Nanobody mutations against an LTXXQ motif family protein

Target, an LTXXQ motif family protein from Bacteroidota (possibly one domain of it): MKKFFYLLLIAAGISAGAAAQPGGGGGANVQGLKIAFVTRQLDLNSDEAQKFWPVYYDYSDELKDLRKTEKTVDVLVFEEKVLNLRKKYKAEFKKILGTEERANKALTIDRDFNAVVKKELAQRAEARRQQQPRNN

Starting nanobody, numbered sequentially along the chain: QVQLQESGGGLVQPGGSLRLSCIASGRIFSDSHMGWFRQVPGKERTFVSGINSNGGITYYVNSVKGRFTISRDRAKNTVYLQMNSLKPEDTAVYYCAAFDLPLFKAYWGQGTQVTVSS

Structure prediction before any mutation:
Amino acid sequence: MKKFFYLLLIAAGISAGAAAQPGGGGGANVQGLKIAFVTRQLDLNSDEAQKFWPVYYDYSDELKDLRKTEKTVDVLVFEEKVLNLRKKYKAEFKKILGTEERANKALTIDRDFNAVVKKELAQRAEARRQQQPRNN
Amino acid sequence: QVQLQESGGGLVQPGGSLRLSCIASGRIFSDSHMGWFRQVPGKERTFVSGINSNGGITYYVNSVKGRFTISRDRAKNTVYLQMNSLKPEDTAVYYCAAFDLPLFKAYWGQGTQVTVSS
């Protein structure tokens, strides 16, 4: 059953939450699962994967930095900056991946991965609650 | 239970070579991505290279591209990292990892020390 596996993951420092923590193996766990997920979802070949990841990390870092300003700027100014950033990187992804469709998927892939993480954490919490109902 | 065991680390001079091996024990990883990570004391564990389940897709961090080669022998449940043209900045503990998407689980070996020093 996955219930004991869930407890072992926490003890080993594995989880989506650990991806935000410096040090240890927690961030590497999520990174490795993300690399595997994205490679499969975009059907990357080796040449594409080698070019994709540096660009994806640049995109992710710039987006993260931009989101730090969300509460300090006008909502529409912020949304325009996000749009312009995503347009910039869509062009880069299209050069690597060859099609508009795959470039669009690259722009949503982080959201898709986070949704899978959230679903997995919820399913594991539900399974744990069913195993130990008085601890709910 | 899946266990990963690294070997092949050691002390080598700059420009030298090492070959790391990672043997998986237990059940076969039919759909797992495998990878190598490395860790310098006081820093987080960082990605080095990855290979998909059938070995057809490989990926490298830019700092090792062209110097390191990941490969996989599925019959032996073994992943290799051939490390050529080693530099002092490659000094780290190297960890083998397996990433199982259906179970959403990562597995790690114990690590093997690689030291590049003159």
């Amino acid at each position: 059953m996955k219930k004991f596996f869930y407890l072992l993951l926490i003890a080993a420092g594995i989880s989506a939450g650990a991806a935000a923590q410096p040090g240890g193996g927690g961030g590497a766990n999520v990174q490795g699962l993300k690399i595997a997920f994205v490679t499969r979802q975009l059907d990357l070949n080796s040449d594409e994967a080698q070019k994709f990841w540096p660009v994806y990390y640049d995109y992710s870092d710039e987006l993260k930095d931009l989101r730090k300003t969300e509460k300090t700027v006008d909502v529409l100014v912020f949304e325009e900056k996000v749009l312009n950033l995503r347009k910039k990187y869509k062009a880069e992804f299209k050069k690597i991946l060859g099609t508009e469709e795959r470039a669009n998927k690259a722009l949503t892939i982080d959201r898709d991965f986070n949704a899978v993480v959230k679903k997995e954490l919820a399913q594991r919490a539900e399974a744990r609650r069913q195993q130990q109902p008085r601890n709910n | 239970q899946v266990q990963l065991q690294e070997s092949g680390g050691g002390l080598v001079q700059p420009g030298g070579s090492l070959r790391l091996s990672c043997i998986a024990s237990g059940r076969i990883f039919s759909d797992s991505h495998m990878g190598w990570f490395r860790q310098v004391p006081g820093k987080e564990r960082t990605f080095v290279s990855g290979i998909n389940s059938n070995g057809g897709i490989t990926y490298y961090v830019n700092s090792v591209k062209g110097r390191f080669t990941i490969s996989r022998d599925r019959a032996k449940n073994t992943v290799y990292l051939q490390m050529n043209s080693l530099k002092p900045e490659d000094t780290a503990v190297y960890y083998c990892a397996a990433f199982d998407l259906p179970l959403f689980k990562a597995y790690w070996g114990q690590g093997t020390q690689v030291t590049v020093s003159s």

Every structure and change in binding described here is predicted by computation rather than measured.

1. The first variant carries L101→V and F104→I in the nanobody's CDR3. L101 rests against target A36, F37 and R40, while F104 touches target L33, F113, V116, V117 and E120. Predicted affinity increases, and this becomes the parent sequence. V101 keeps target A36 and F37, and I104 keeps V117 and E120. Compact hydrophobic side chains may fit these helical surfaces more easily, though neither mutation is tested alone.

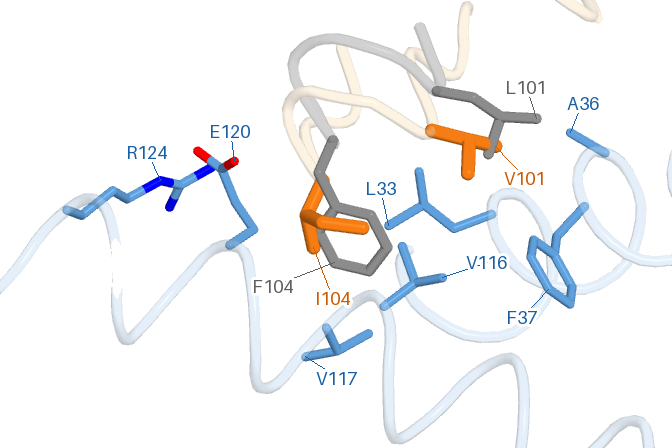
L101→V and F104→I near target A36, F37, V117 and E120, with old side chains gray, new ones orange and target residues blue. These views use one predicted model apiece and draw its polar contacts as dashes; some don't hold up in repeat predictions, and the text doesn't count them.

2. Y59→K in CDR2 is paired with P102→L in CDR3. Y59 lies against target A49, Q50 and W53, whereas P102 only grazes target E120. The variant ranks far lower and yields no reliable binding pose. Lysine's charge may be unwelcome at this site, or the loop may need proline's rigidity.

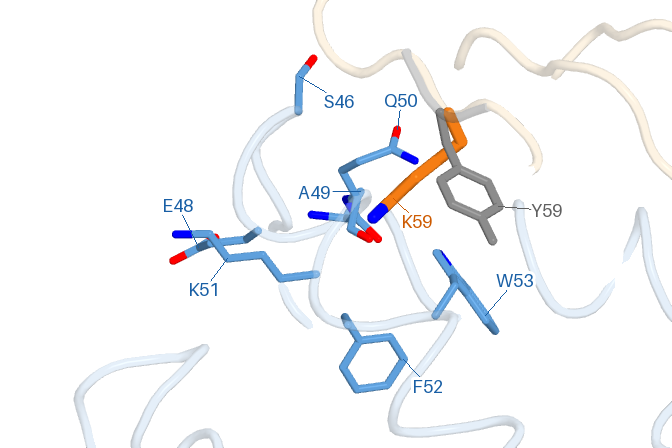
Y59→K overlaid on the parent's pose, near target A49, Q50 and W53.

3. I57→T alters a CDR2 residue that touches target N45. The mutation is predicted to be beneficial and joins the parent sequence. T57 contacts target T39 and N45 and hydrogen-bonds to the backbone of L44, while the neighboring nanobody T58 gains a hydrogen bond to target S46. Threonine is branched like isoleucine but carries a hydroxyl, which probably suits the exposed backbone of this target loop.

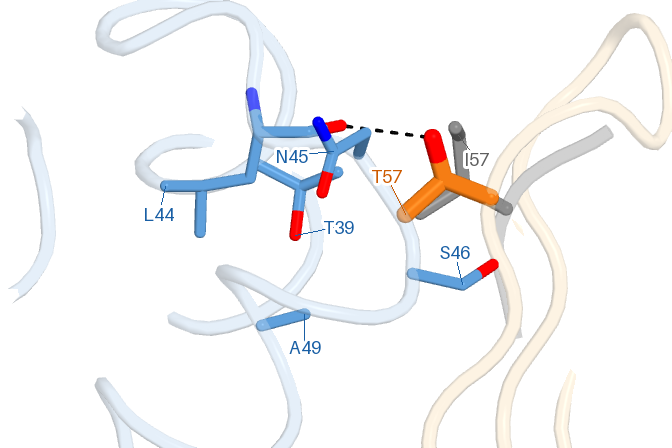
I57→T beside target T39, L44, N45 and S46.

4. This variant combines I28→T and H33→Y in CDR1 with G56→K in CDR2. I28 has no steady target contact, H33 touches target A36, and G56 brushes target S46. It ranks higher, so all three mutations are carried forward. Y33 spreads across target I35, A36 and T39, K56 makes a backbone hydrogen bond to S46, and T28 stays out of contact. The larger ring plausibly covers the helix better, but the credit cannot be divided.

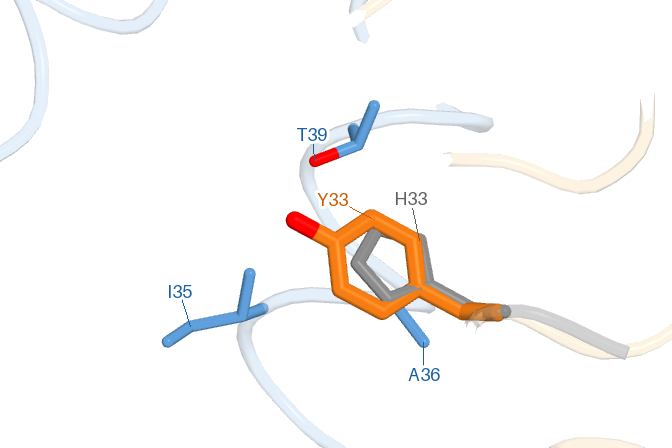
H33→Y near target I35, A36 and T39, with the old binder overlaid on the new pose.

5. Next come Y59→V, at the contact with target A49, Q50 and W53, and Y107→V, at a CDR3 residue that skims target Q21. The pair is predicted to be neutral, and the parent sequence stays. V59 keeps A49 and Q50 but loses W53, V107 has no steady contact, and nanobody V101 picks up target L33. An aromatic ring at 59 therefore seems dispensable.

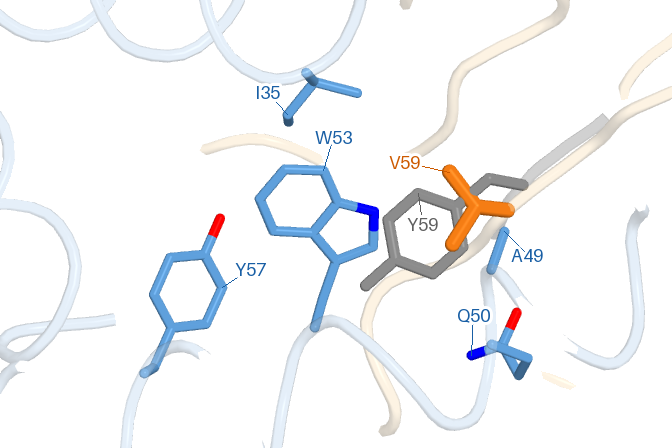
Y59→V near target A49, Q50 and W53.

6. Y59→K returns, now with V101→I and I104→V. In the parent sequence, Y59 meets target A49, Q50 and W53, V101 meets A36 and F37, and I104 meets V117 and E120, with a backbone hydrogen bond to R124. Predicted affinity decreases sharply. I101 adds target L33 and V104 keeps the existing contacts, but K59 leaves A49 and Q50 for I35 and W53, and nanobody Y60 loses its backbone hydrogen bond to target Q50. That disruption points toward lysine, without clearing the other mutations.

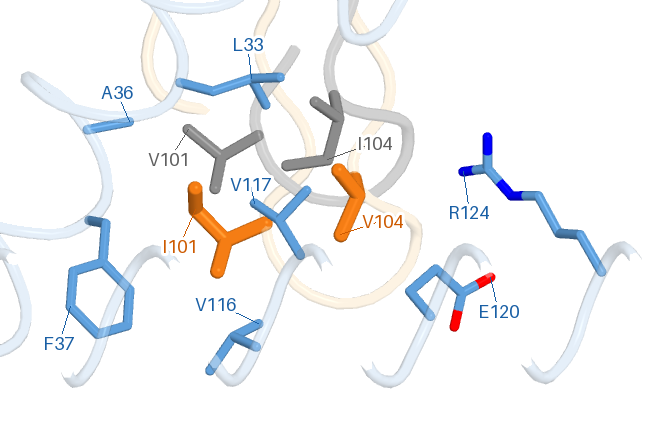
V101→I and I104→V near target L33, A36, F37, V117 and E120.

7. V101→I and A106→L enlarge two CDR3 side chains, the first touching target A36 and F37, the second target N29. The combination is predicted to be strongly deleterious. I101 keeps its partners, but L106 moves to target L33 and the pose shifts, bringing nanobody Y59, F99 and I104 against target I35, A36 and V116, respectively. Extra bulk may displace the binder, so new contacts need not mean a better fit.

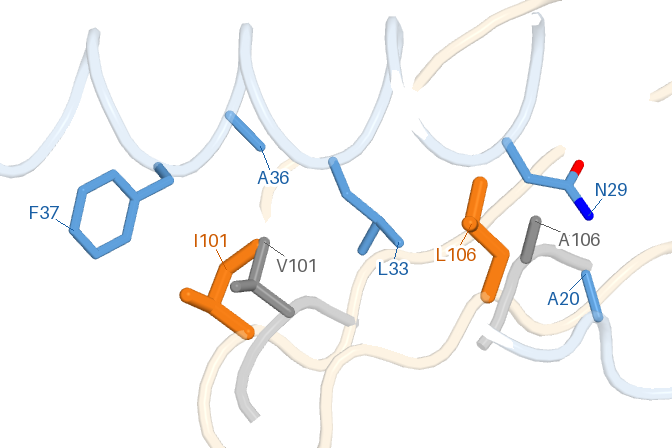
V101→I and A106→L near target N29, L33, A36 and F37.

8. F99→E, D100→W and Y107→Q all fall in CDR3. F99 sits against target G32 and L33, while D100 and Y107 make only glancing contact with target L33 and Q21. Predicted affinity drops steeply, and the model cannot place the nanobody with confidence. Glycine leaves a flat patch on the target helix that suits a ring, and covering it with a carboxylate is probably costly. The bulky tryptophan could also disturb the loop.

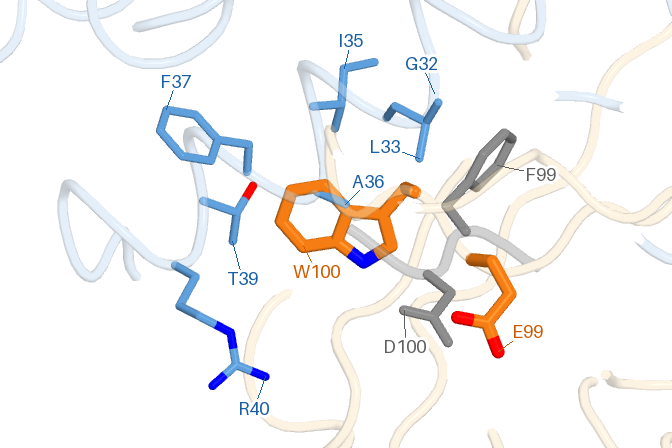
F99→E and D100→W overlaid on the parent's pose, near target G32, L33 and A36.

9. Here T58→Y accompanies F99→Q and I104→L. T58 hydrogen-bonds to target S46 through both backbone and side chain, F99 covers target G32 and L33, and I104 contacts target V117, E120 and R124. The variant ranks lower. Y58 still touches S46, but only its backbone hydrogen bond survives. Q99 adds target A36 and a hydrogen bond to the L33 backbone, and L104 adds V116. These gains may not repay the loss of threonine's bond or phenylalanine's nonpolar face.

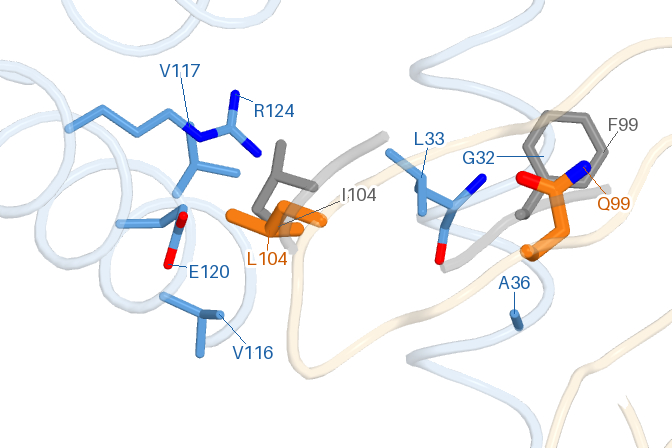
F99→Q and I104→L near target G32, L33, A36, V116 and V117.

10. L103→R changes a CDR3 residue whose backbone hydrogen-bonds to target R124. Predicted affinity is essentially unchanged, and the mutation is not kept. R103 makes the same bond, which likely explains why such a different side chain is tolerated.

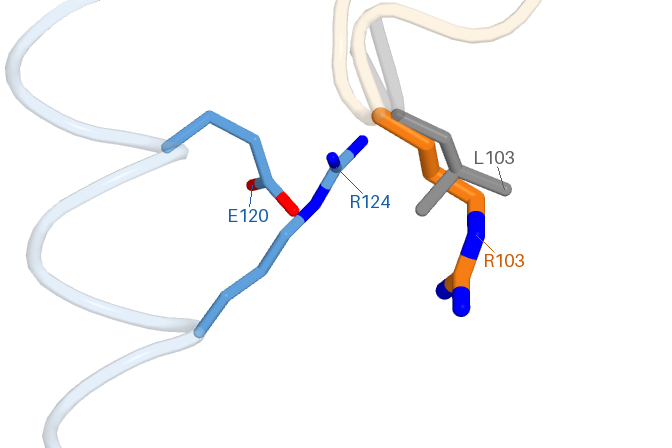
L103→R beside target E120 and R124.

11. Y33→V shrinks the CDR1 side chain that spans target I35, A36 and T39. It is predicted to be deleterious. V33 reaches only A36. Because this mutation stands alone, it gives direct evidence that tyrosine matters here, probably through its broad coverage of the helix.

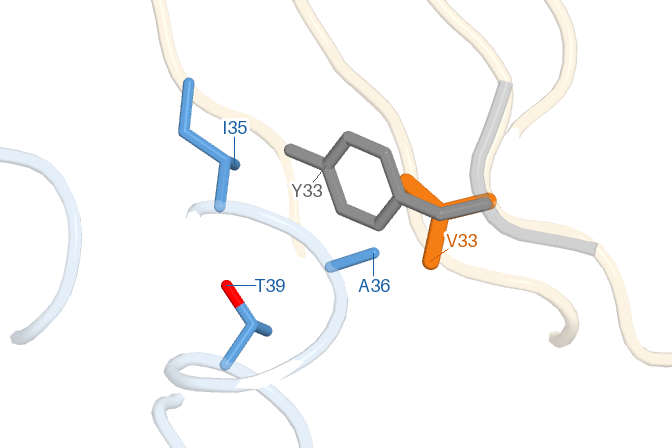
Y33→V facing target I35, A36 and T39.

12. F99→Q and D100→L replace the ring on target G32 and L33 and the aspartate at the edge of that contact. The variant ranks far below the parent sequence, with no dependable pose. Q99 is compatible with a pose in variant 9, so D100 may help to shape CDR3, although it is never changed without F99.

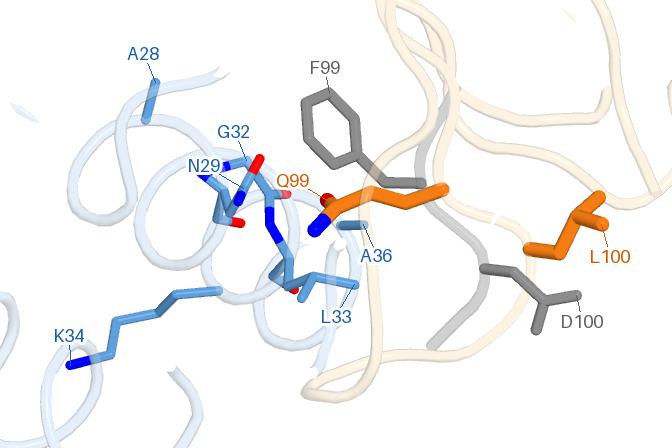
F99→Q and D100→L overlaid on the parent's pose, near target G32, L33 and A36.

13. Y33→L, S53→Y and K105→Y affect one residue in each CDR. Y33 covers target I35, A36 and T39, S53 has no steady partner, and K105 lightly touches target L33 and R124. Predicted affinity decreases. Y53 now meets target R40, Y105 meets R124 and nanobody F99 reaches target N29, but L33 of the nanobody loses target T39. That loss echoes the valine result and may outweigh the additions.

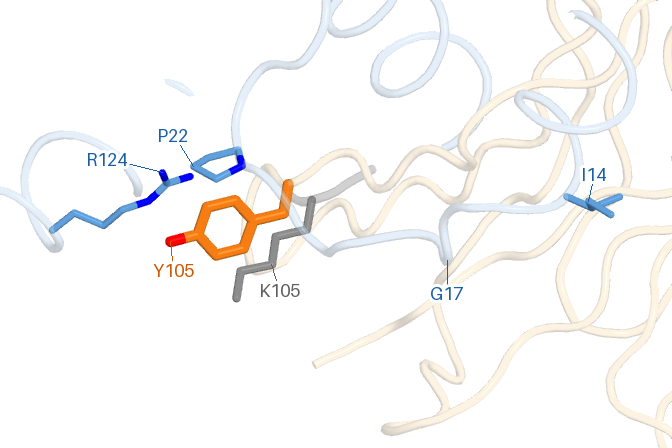
K105→Y near target G17, P22 and R124.

14. A106→S and Y107→R alter neighbors in CDR3, one resting on target N29 and the other grazing target Q21. The variant ranks about level with the parent sequence, which is retained. S106 hydrogen-bonds to N29, and R107 has no steady contact. A small residue seems to fit at 106, and the new bond may merely replace one to water.

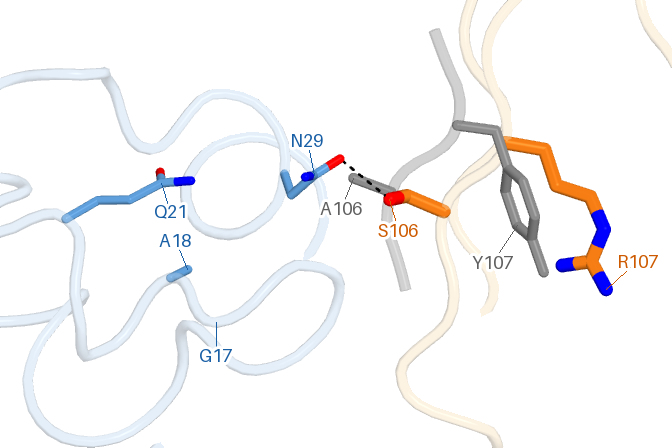
A106→S and Y107→R near target Q21 and N29.

15. K56→R comes with K105→I. K56 holds target S46 by a backbone hydrogen bond, and K105 sits at the fringe of target L33 and R124. Together they are predicted to be neutral and are not adopted. R56 preserves the bond, and I105 only brushes target G17, L33 and R124, suggesting that neither side chain contributes much.

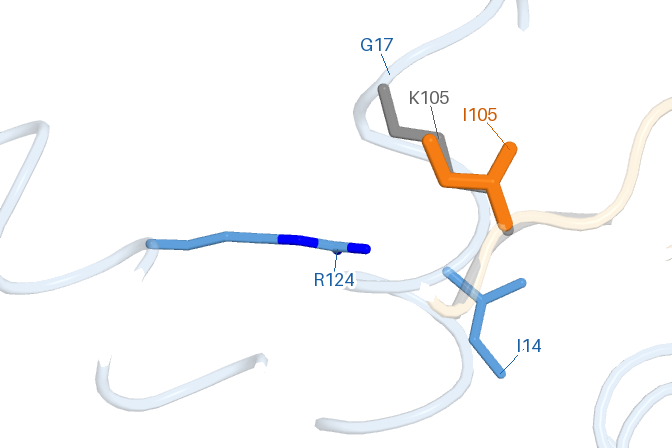
K105→I near target I14, G17 and R124.

16. Y33→R and Y59→K put positive charges in place of the rings against target I35, A36 and T39 and against target A49, Q50 and W53. Predicted affinity falls greatly, and no trustworthy pose emerges. Neither patch offers an acidic partner to offset burying a charge. Every K59 variant ranks far lower, though each carries other mutations too.

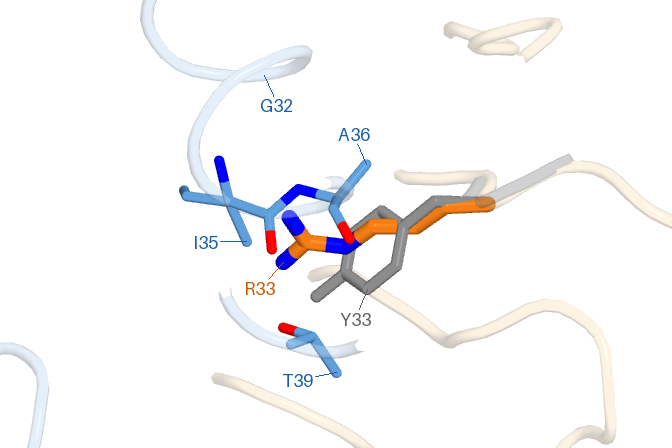
Y33→R overlaid on the parent's pose, near target I35, A36 and T39.

17. I104→M gives a longer, more flexible side chain to the residue contacting target V117, E120 and R124. The effect is predicted to be neutral, leaving the parent sequence as it is. M104 keeps those contacts and adds target L33, F113 and V116, while nanobody K105 settles against target R124. The added contacts do not explain the unchanged rank.

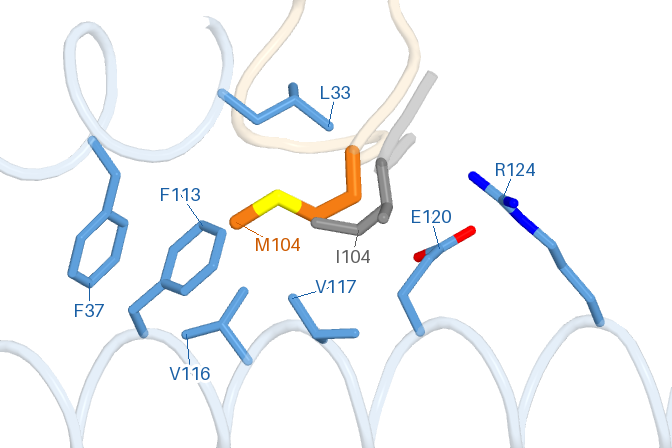
I104→M near target L33, F113, V116, V117 and E120.

The best design overall is variant 4, which carries I28→T, H33→Y, G56→K, I57→T, L101→V and F104→I. It ranks far higher than the starting nanobody and has a confidently predicted interface.

Final sequence: QVQLQESGGGLVQPGGSLRLSCIASGRTFSDSYMGWFRQVPGKERTFVSGINSNGKTTYYVNSVKGRFTISRDRAKNTVYLQMNSLKPEDTAVYYCAAFDVPLIKAYWGQGTQVTVSS

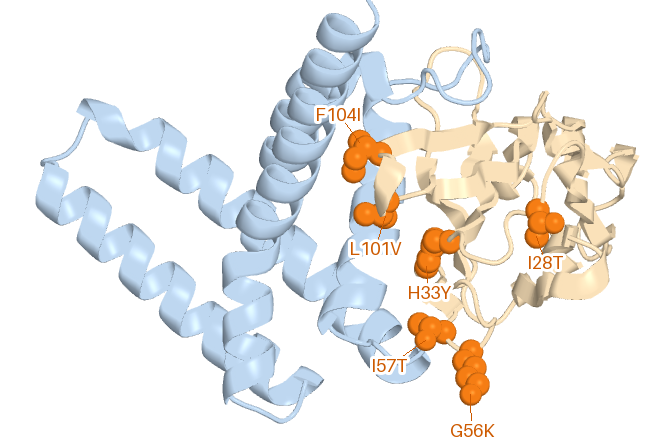
The final complex, with the target pale blue, the binder pale orange and side chains that differ from the start as orange spheres.

The predictions favor close, largely nonpolar coverage of the target helix from G32 to T39, with tyrosine at nanobody position 33, phenylalanine at 99 and valine at 101. Position 104 suits a hydrophobic residue such as isoleucine or methionine against target V117 and E120, and 106 suits a small one beside target N29. At the target's L44 to S46 stretch, the predictions favor threonines at nanobody 57 and 58 for hydrogen bonding, with tyrosine or valine at 59 against target A49 and Q50. Framework residues F37, R45, F47, Y60, K65 and W108 also contact the target but remain untested, while nanobody positions 56, 103, 105 and 107 appear tolerant.

The predictions disfavor shrinking nanobody Y33. With less certainty, because the mutations come in combinations, they also disfavor charge at 33, 59 or 99, glutamine at 99, extra bulk at 101 or 106, and replacing D100 or P102.